Side-chain replacements in a minibinder against a nucleotidyltransferase family protein

The target is a nucleotidyltransferase family protein from Hyphomicrobiales, possibly a single domain of it.

Target sequence: MTTFSMIREFADKLERMAACLNKLDEEWMVFGGAALALHGIASHPLKDVDVVLTDAAAVQLNRMFSWENHADRNSDRFRSVFLFRPDFGAVPVELLGGFKVKKNEDWISVDCSDTVSVVVGAQSVFIPTRSRLASIFRLCGREKDLHRARLLAHPR

Starting binder sequence: SPMREMTIAILKPIIAVLNRLLERVYMGSGRPSPPVEKGDPRGGLTPEERAAVTARNERIARALERIGSALERRLERLEAQ

The predicted pose of the binder on its target:
């Protein structure tokens, strides 16, 4: 398997996920490392996809597919009301409803605001603007997140 | 071998460029745009136009993948010595 076939496989899986989510009359956005790649920054490892959903989207998906809600295992840094791990193939996907990040003693909501779109195959995929994405990375605050925020400020 | 070393030095940047091009073909122009609202005529291609763009992009991507994978395999052989 080459890096080129891995890129194709990632794009195919992202398109399948988007085909599912675009049937909803609700907002969603990819964030994290996949969103960085979709902005054309850092072509490295398209290994997973993290998605923020509206609460209504999460409820609809739960009714439609009866996916297991993994949210009972929240970390002390991240929390959500819904966490789904649907199987779109080899690429792990996590869909987060009611997503919050701990900052000091407060839980800060991350919503689907300030988005742009990228076309992947036949599907529109929604991601935060560069500035919004950098803000989300700085909020998450792990060393890898802070590195990613710096890449968005100084692309190349 | 000096020839082997020179070939490796040439292949690496070519493979990197082809990788970036493939990512941009599969994931749009690498330039995200504001979301297009459902039913907004300003933002849409017709279904036929979108199918044609998708088919063209698929042809380009397959060519880049074929060429890039062949070069990457050659690089792997040269580096294995």
């Amino acid at each position: 398997m080459t890096t080129f076939s891995m890129i194709r496989e990632f794009a195919d899986k992202l398109e399948r996920m988007a085909a599912c989510l675009n049937k909803l009359d609700e907002e969603w956005m990819v964030f994290g490392g996949a969103a960085l790649a979709l902005h054309g920054i850092a072509s490295h490892p398209l290994k997973d996809v993290d998605v923020v959903l509206t609460d209504a989207a999460a409820v609809q998906l739960n009714r439609m597919f009866s996916w297991e809600n993994h949210a009972d295992r929240n970390s002390d840094r991240f929390r959500s009301v819904f966490l789904f791990r649907p199987d779109f193939g080899a690429v792990p996907v996590e869909l987060l409803g009611g997503f919050k990040v701990k900052k000091n003693e407060d839980w800060i909501s991350v919503d689907c605001s300030d988005t742009v779109s990228v076309v992947v195959g036949a599907q529109s995929v929604f991601i935060p603007t560069r500035s919004r994405l950098a803000s989300i990375f700085r909020l998450c605050g792990r060393e890898k997140d802070l590195h990613r925020a710096r890449l968005l400020a100084h692309p190349r | 071998s000096p020839m082997r070393e020179m070939t490796i030095a040439i292949l690496k940047p070519i493979i990197a460029v082809l990788n970036r091009l493939l990512e941009r073909v599969y994931m749009g122009s690498g330039r995200p745009s504001p979301p297009v609202e459902k039913g907004d005529p300003r933002g849409g291609l017709t279904p036929e136009e979108r199918a044609a763009v998708t088919a063209r992009n698929e042809r380009i991507a397959r060519a880049l993948e074929r060429i890039g994978s062949a070069l990457e395999r050659r690089l792997e052989r040269l580096e294995a010595q």

All structures and outcomes here are computed predictions, not laboratory measurements.

1. The first design has isoleucine in place of Met27, which lies in the binder's first helix against target Phe10 and Leu38. Predicted binding gets worse, and methionine stays. The complex cannot be modelled reliably, but the shorter, branched isoleucine may reach this hydrophobic patch less well.

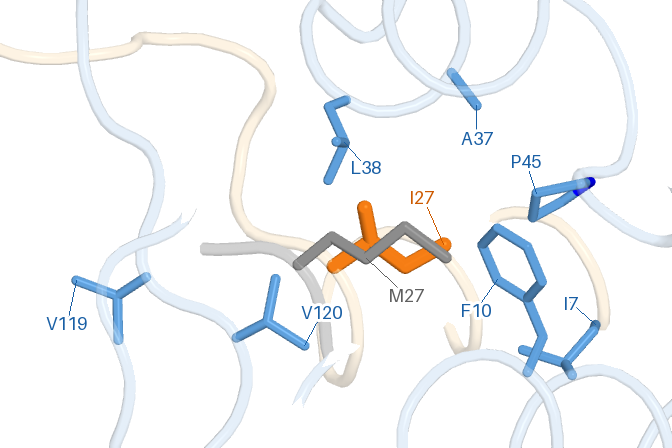
Isoleucine in place of Met27 near target Phe10 and Leu38, with the old side chain gray, the new one orange and target residues blue. The close-ups each come from a single predicted structure, whose polar contacts are dashed; the discussion ignores those that don't recur across predictions.

2. Arginine goes in place of Ile15 and lysine in place of Glu23, first-helix residues that touch target Phe4 and Ile7, respectively. Predicted affinity falls sharply, and both are dropped. No dependable structure emerges. Positive charges may suit this hydrophobic surface poorly, though neither replacement can be singled out.

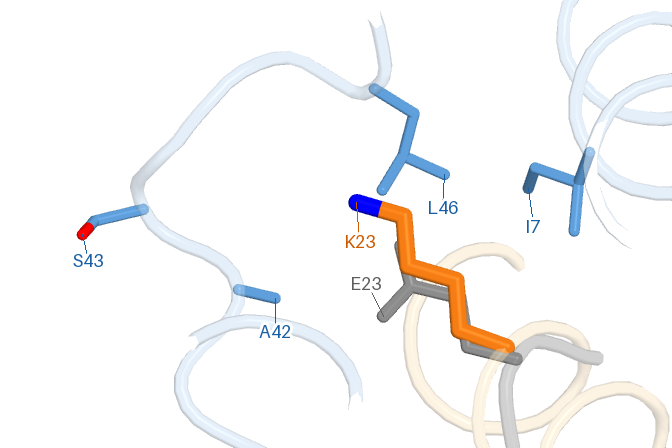
Lysine in place of Glu23, with target Ile7, Ser43 and Leu46.

3. Leucine goes in place of Arg73, a second-helix residue that only grazes target Thr2. The variant shows essentially unchanged predicted binding and is not adopted. Leucine is just as peripheral, which probably explains the tolerance.

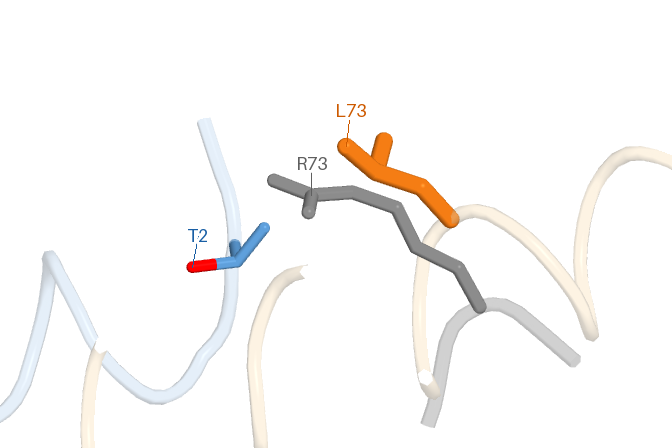
Leucine in place of Arg73, with target Thr2.

4. This design has isoleucine in place of Leu18, which touches target Phe4, and serine in place of Pro35, a loop residue resting on target Thr115, Val116 and Phe126. Predicted binding stays about where it was, and the starting sequence is retained. Neither new residue holds a contact. The binder shifts, bringing its Met27 against target Ala11 and Leu14 and its Arg50 against target Val119, which may offset the losses.

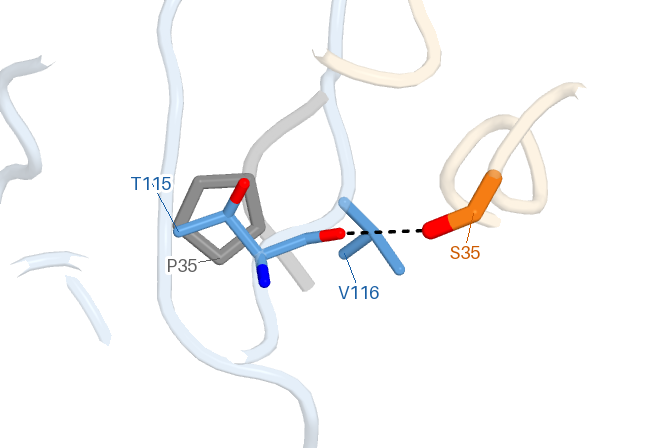
Serine in place of Pro35 near target Thr115 and Val116, with the old binder overlaid on the new pose.

5. Proline goes in place of Arg42, a loop residue with no lasting target contact. Predicted affinity rises, making this the best design so far. Pro42 sits against target Val119 and Gln123, while binder Asn19 reaches target Ile7 and binder Lys38 hydrogen-bonds to target Asn22. The ring likely offers a compact nonpolar surface and stiffens the loop.

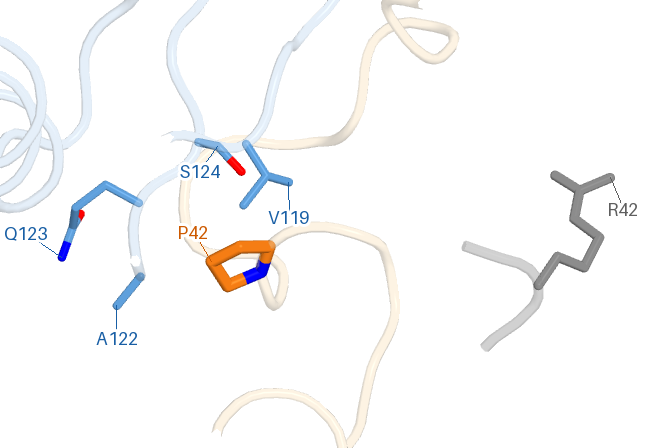
Proline in place of Arg42 near target Val119 and Gln123, with the old binder overlaid on the new pose.

6. Glutamine goes in place of Glu65, a second-helix residue that touches target Phe4 and Ser5 and forms a salt bridge with target Arg8. The variant shows far poorer predicted binding and is set aside. Gln65 keeps only the Phe4 contact. Because the two side chains are similar in size, the lost charge is the likely cause, and a new bridge from binder Glu58 to Arg8 does not make up for it.

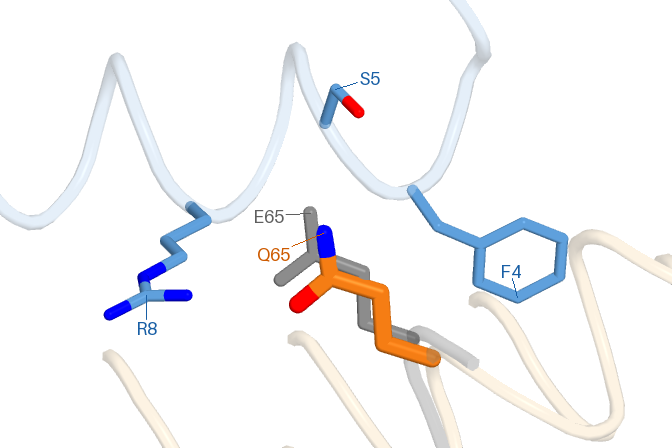
Glutamine in place of Glu65, with target Phe4, Ser5 and Arg8.

7. Serine goes in place of Leu18, which meets target Phe4 from the first helix. Modelled binding gets much worse, so leucine stays. Serine still touches Phe4, but binder Ile15 no longer does, and binder Ser69 loses its hydrogen bond to target Thr2. Since isoleucine is tolerated in design 4, hydrophobic bulk here may support the surrounding helices.

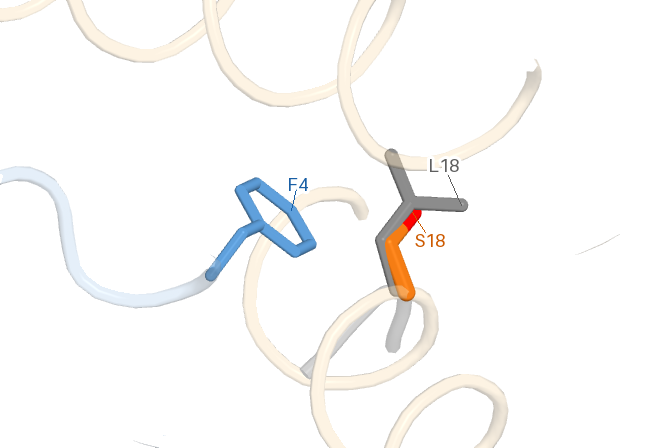
Serine in place of Leu18, with target Phe4.

8. The loop receives alanine in place of Ser29, which has no stable contact, and leucine in place of Ser33, which hydrogen-bonds to target Ser117 through backbone and side chain. Computed affinity rises, and both are carried forward. Ala29 touches target Leu38, binder Gly30 gains a backbone hydrogen bond to that residue, and Leu33 keeps the backbone bond to Ser117. Binder Met27 also reaches target Ala11 and Val120, although binder Pro32 loses some packing. The loop may seat better around Leu38, but the credit belongs to the pair.

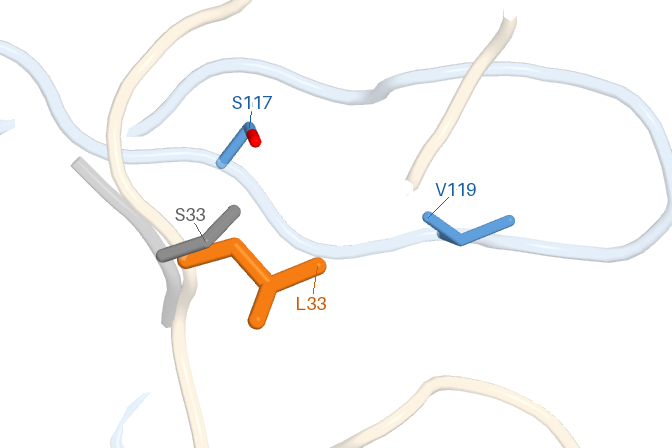
Leucine in place of Ser33, with target Ser117 and Val119.

9. Lysine goes in place of Ala29, the loop residue lying against target Leu38. The variant shows much poorer predicted binding than the best design so far, and alanine is kept. Lys29 touches target Gly40 instead, suggesting that a long, charged side chain cannot reproduce the close nonpolar fit.

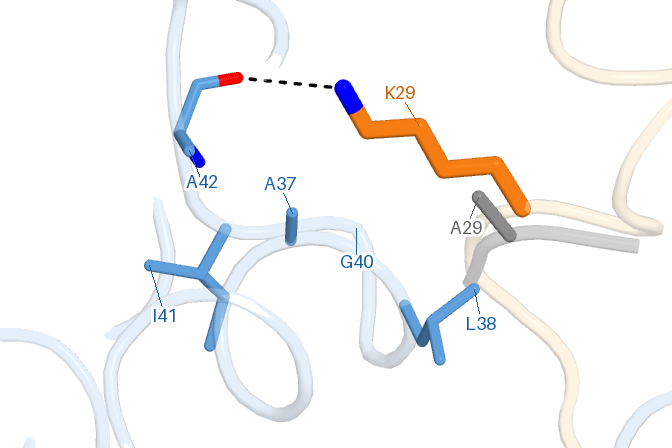
Lysine in place of Ala29, with target Leu38 and Gly40.

10. Serine returns in place of Leu33, whose backbone pairs with target Ser117, and methionine goes in place of Ser69, which hydrogen-bonds to target Thr2 from the second helix. Predicted binding gets far worse, and neither is kept. The backbone pairing survives, while Met69 trades Thr2 for target Phe4. The lost hydrogen bond may matter, but its effect cannot be separated from that of removing leucine.

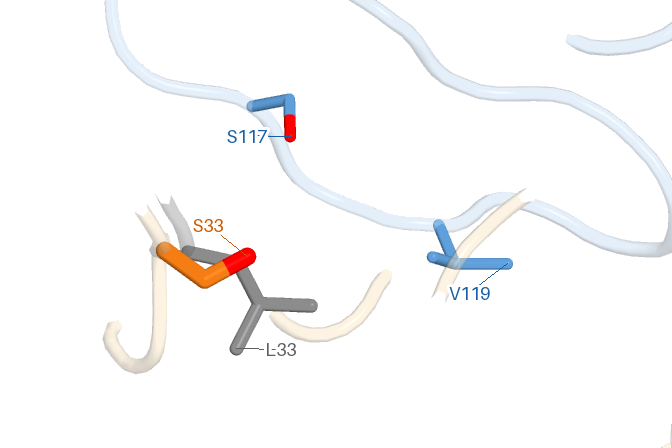
Serine in place of Leu33, with target Ser117 and Val119.

11. Threonine goes in place of Pro42, the loop's contact with target Val119 and Gln123. Expected affinity falls steeply, so proline stays. Thr42 merely brushes target Ser124. Like arginine before it, threonine misses proline's contacts, which points to the shape and rigidity of the ring.

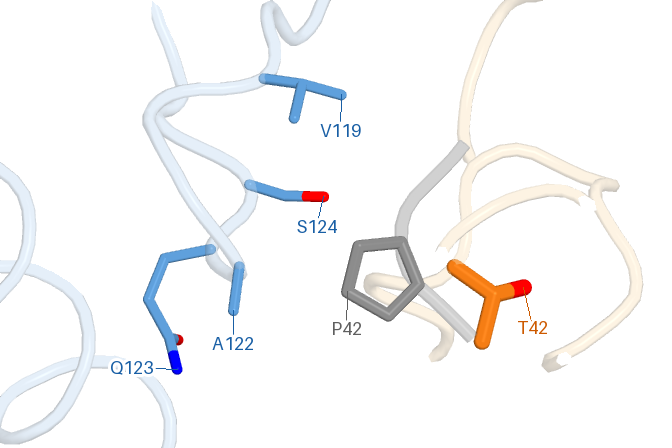
Threonine in place of Pro42, with target Val119, Gln123 and Ser124.

12. Phenylalanine goes in place of Gly68, a second-helix residue in faint contact with target Phe4. The variant shows far poorer modelled binding and is discarded. The new ring lies on target Thr3 and Phe4, but binder Ile15, Leu18 and Asn19 all lose Phe4. The added bulk seems to crowd the first helix away.

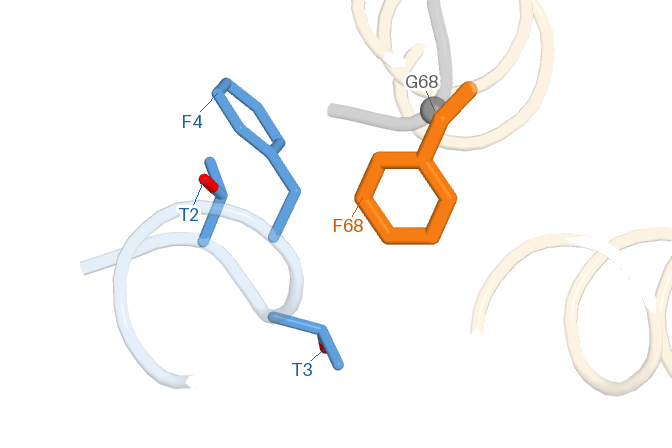
Phenylalanine in place of Gly68, with target Thr2, Thr3 and Phe4.

13. Alanine goes in place of both Arg20, which skims target Ser43, and Leu22, which touches target Phe4 and Ile7. Predicted binding gets much worse, and both first-helix residues are restored. Ala20 has no lasting contact, Ala22 reaches only Phe4, and binder Asn19 also loses Ile7. Thinner hydrophobic packing is a plausible cause, though the loss of arginine may contribute.

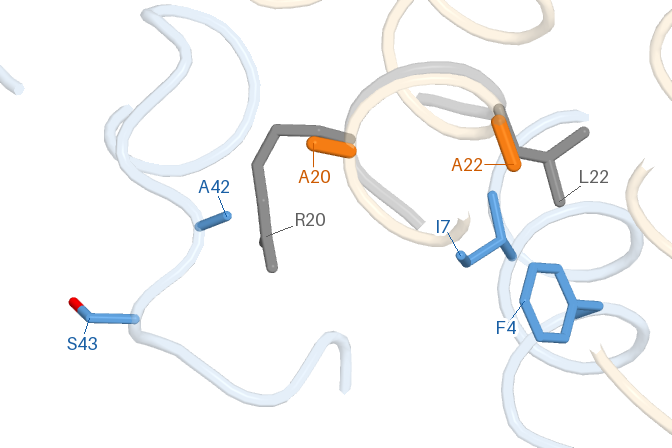
Alanine in place of Leu22 and Arg20, with target Phe4, Ile7 and Ser43.

14. Aspartate goes in place of Gly30, whose backbone hydrogen-bonds to that of target Leu38. Computed affinity falls sharply, and glycine is retained. Asp30 loses the bond, and binder Met27 loses target Ala11. The loop may need a backbone conformation that glycine adopts more easily.

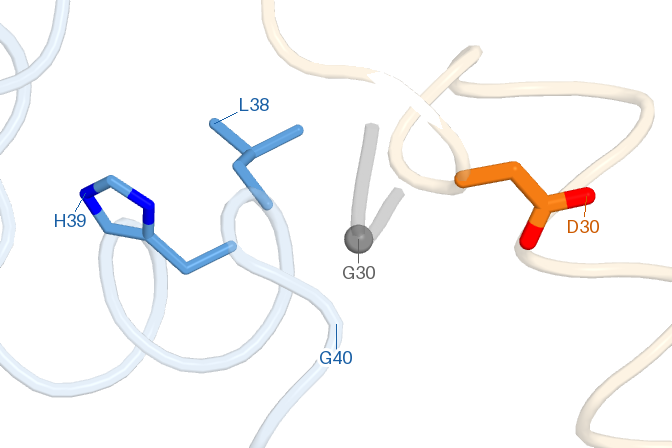
Aspartate in place of Gly30, with target Leu38, His39 and Gly40.

15. Proline goes in place of Arg20, which lightly touches target Ser43. The variant shows far poorer predicted binding and is dropped. Pro20 holds no contact, and neighbouring Asn19 loses target Ile7, as in design 13. Proline probably disturbs the helix, though arginine may also have a role that its slight contact does not explain.

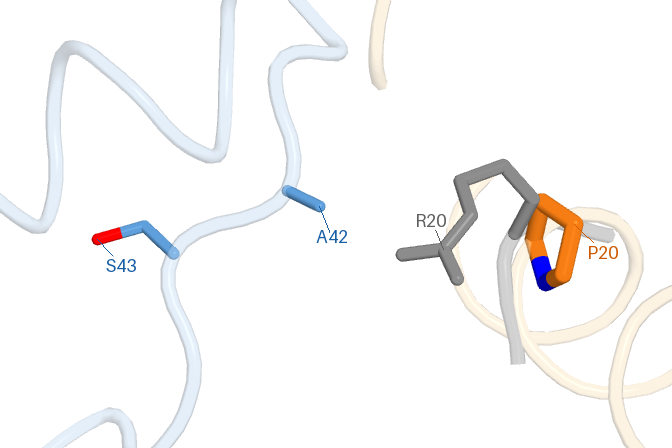
Proline in place of Arg20, with target Ala42 and Ser43.

16. This design has asparagine in place of Arg20, beside target Ser43, and glutamate in place of Arg50, a second-helix residue now resting on target Val119. Modelled binding gets far worse, so both arginines stay. Neither new residue keeps a target contact. Lost packing on Val119 or the shift toward negative charge could be responsible, and the two replacements cannot be told apart.

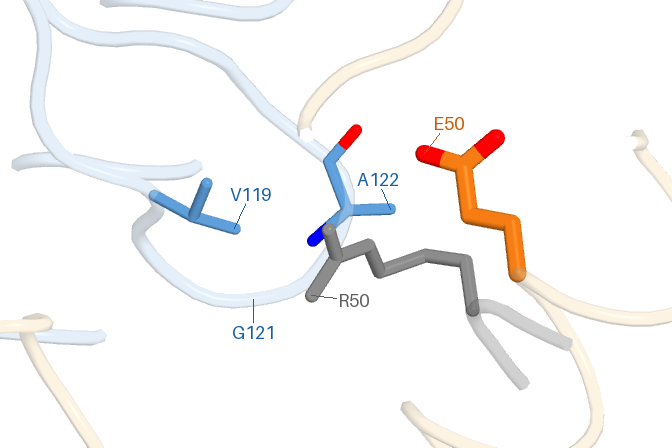
Glutamate in place of Arg50, with target Val119, Gly121 and Ala122.

17. Leucine goes in place of Tyr26, a first-helix residue lying against target Arg8 and Ala11. Predicted affinity rises, and the replacement is kept. Leu26 holds both contacts, and binder Glu58 gains a salt bridge to Arg8, although binder Glu65 loses target Phe4 and Ser5. The smaller side chain may leave Arg8 room to pair with both glutamates.

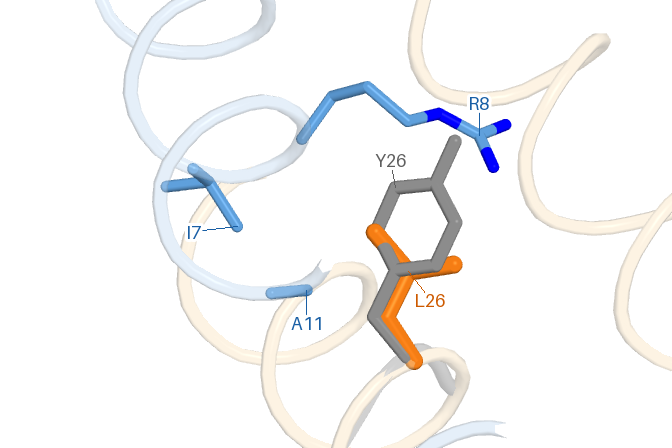
Leucine in place of Tyr26, with target Ile7, Arg8 and Ala11.

Design 17 is the best overall and is predicted to bind far better than the start, with a confidently modelled interface. It carries leucine in place of Tyr26, alanine in place of Ser29, leucine in place of Ser33 and proline in place of Arg42.

Final binder sequence: SPMREMTIAILKPIIAVLNRLLERVLMGAGRPLPPVEKGDPPGGLTPEERAAVTARNERIARALERIGSALERRLERLEAQ

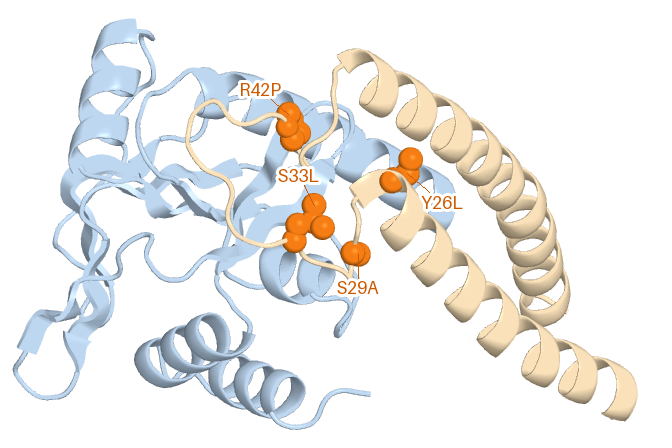
The final complex, with the target pale blue, the binder pale orange and side chains that differ from the start as orange spheres.

Against this target, the predictions favor an aliphatic face on the binder's first helix: Ile15, Leu18 and Leu22 around target Phe4, Leu26 on target Arg8 and Ala11, and a flexible Met27 reaching target Phe10 and Leu38. On the second helix, they favor a negative charge at position 65 for target Arg8, with Glu58 as a supplement. The best design also keeps polar Ser69 and Glu72 for hydrogen bonds to target Thr2 and Thr3.

In the binder's loop, the predictions favor small Ala29 and Gly30 against target Leu38, Leu33 with its backbone paired to target Ser117, and rigid Pro42 on target Val119 and Gln123. They disfavor a small polar residue at binder position 18, isoleucine at 27, charged residues at 29 or 30, a neutral amide at 65 and bulk at 68. Every design lacking binder Arg20 is also predicted to bind far worse, although only proline is tested there alone.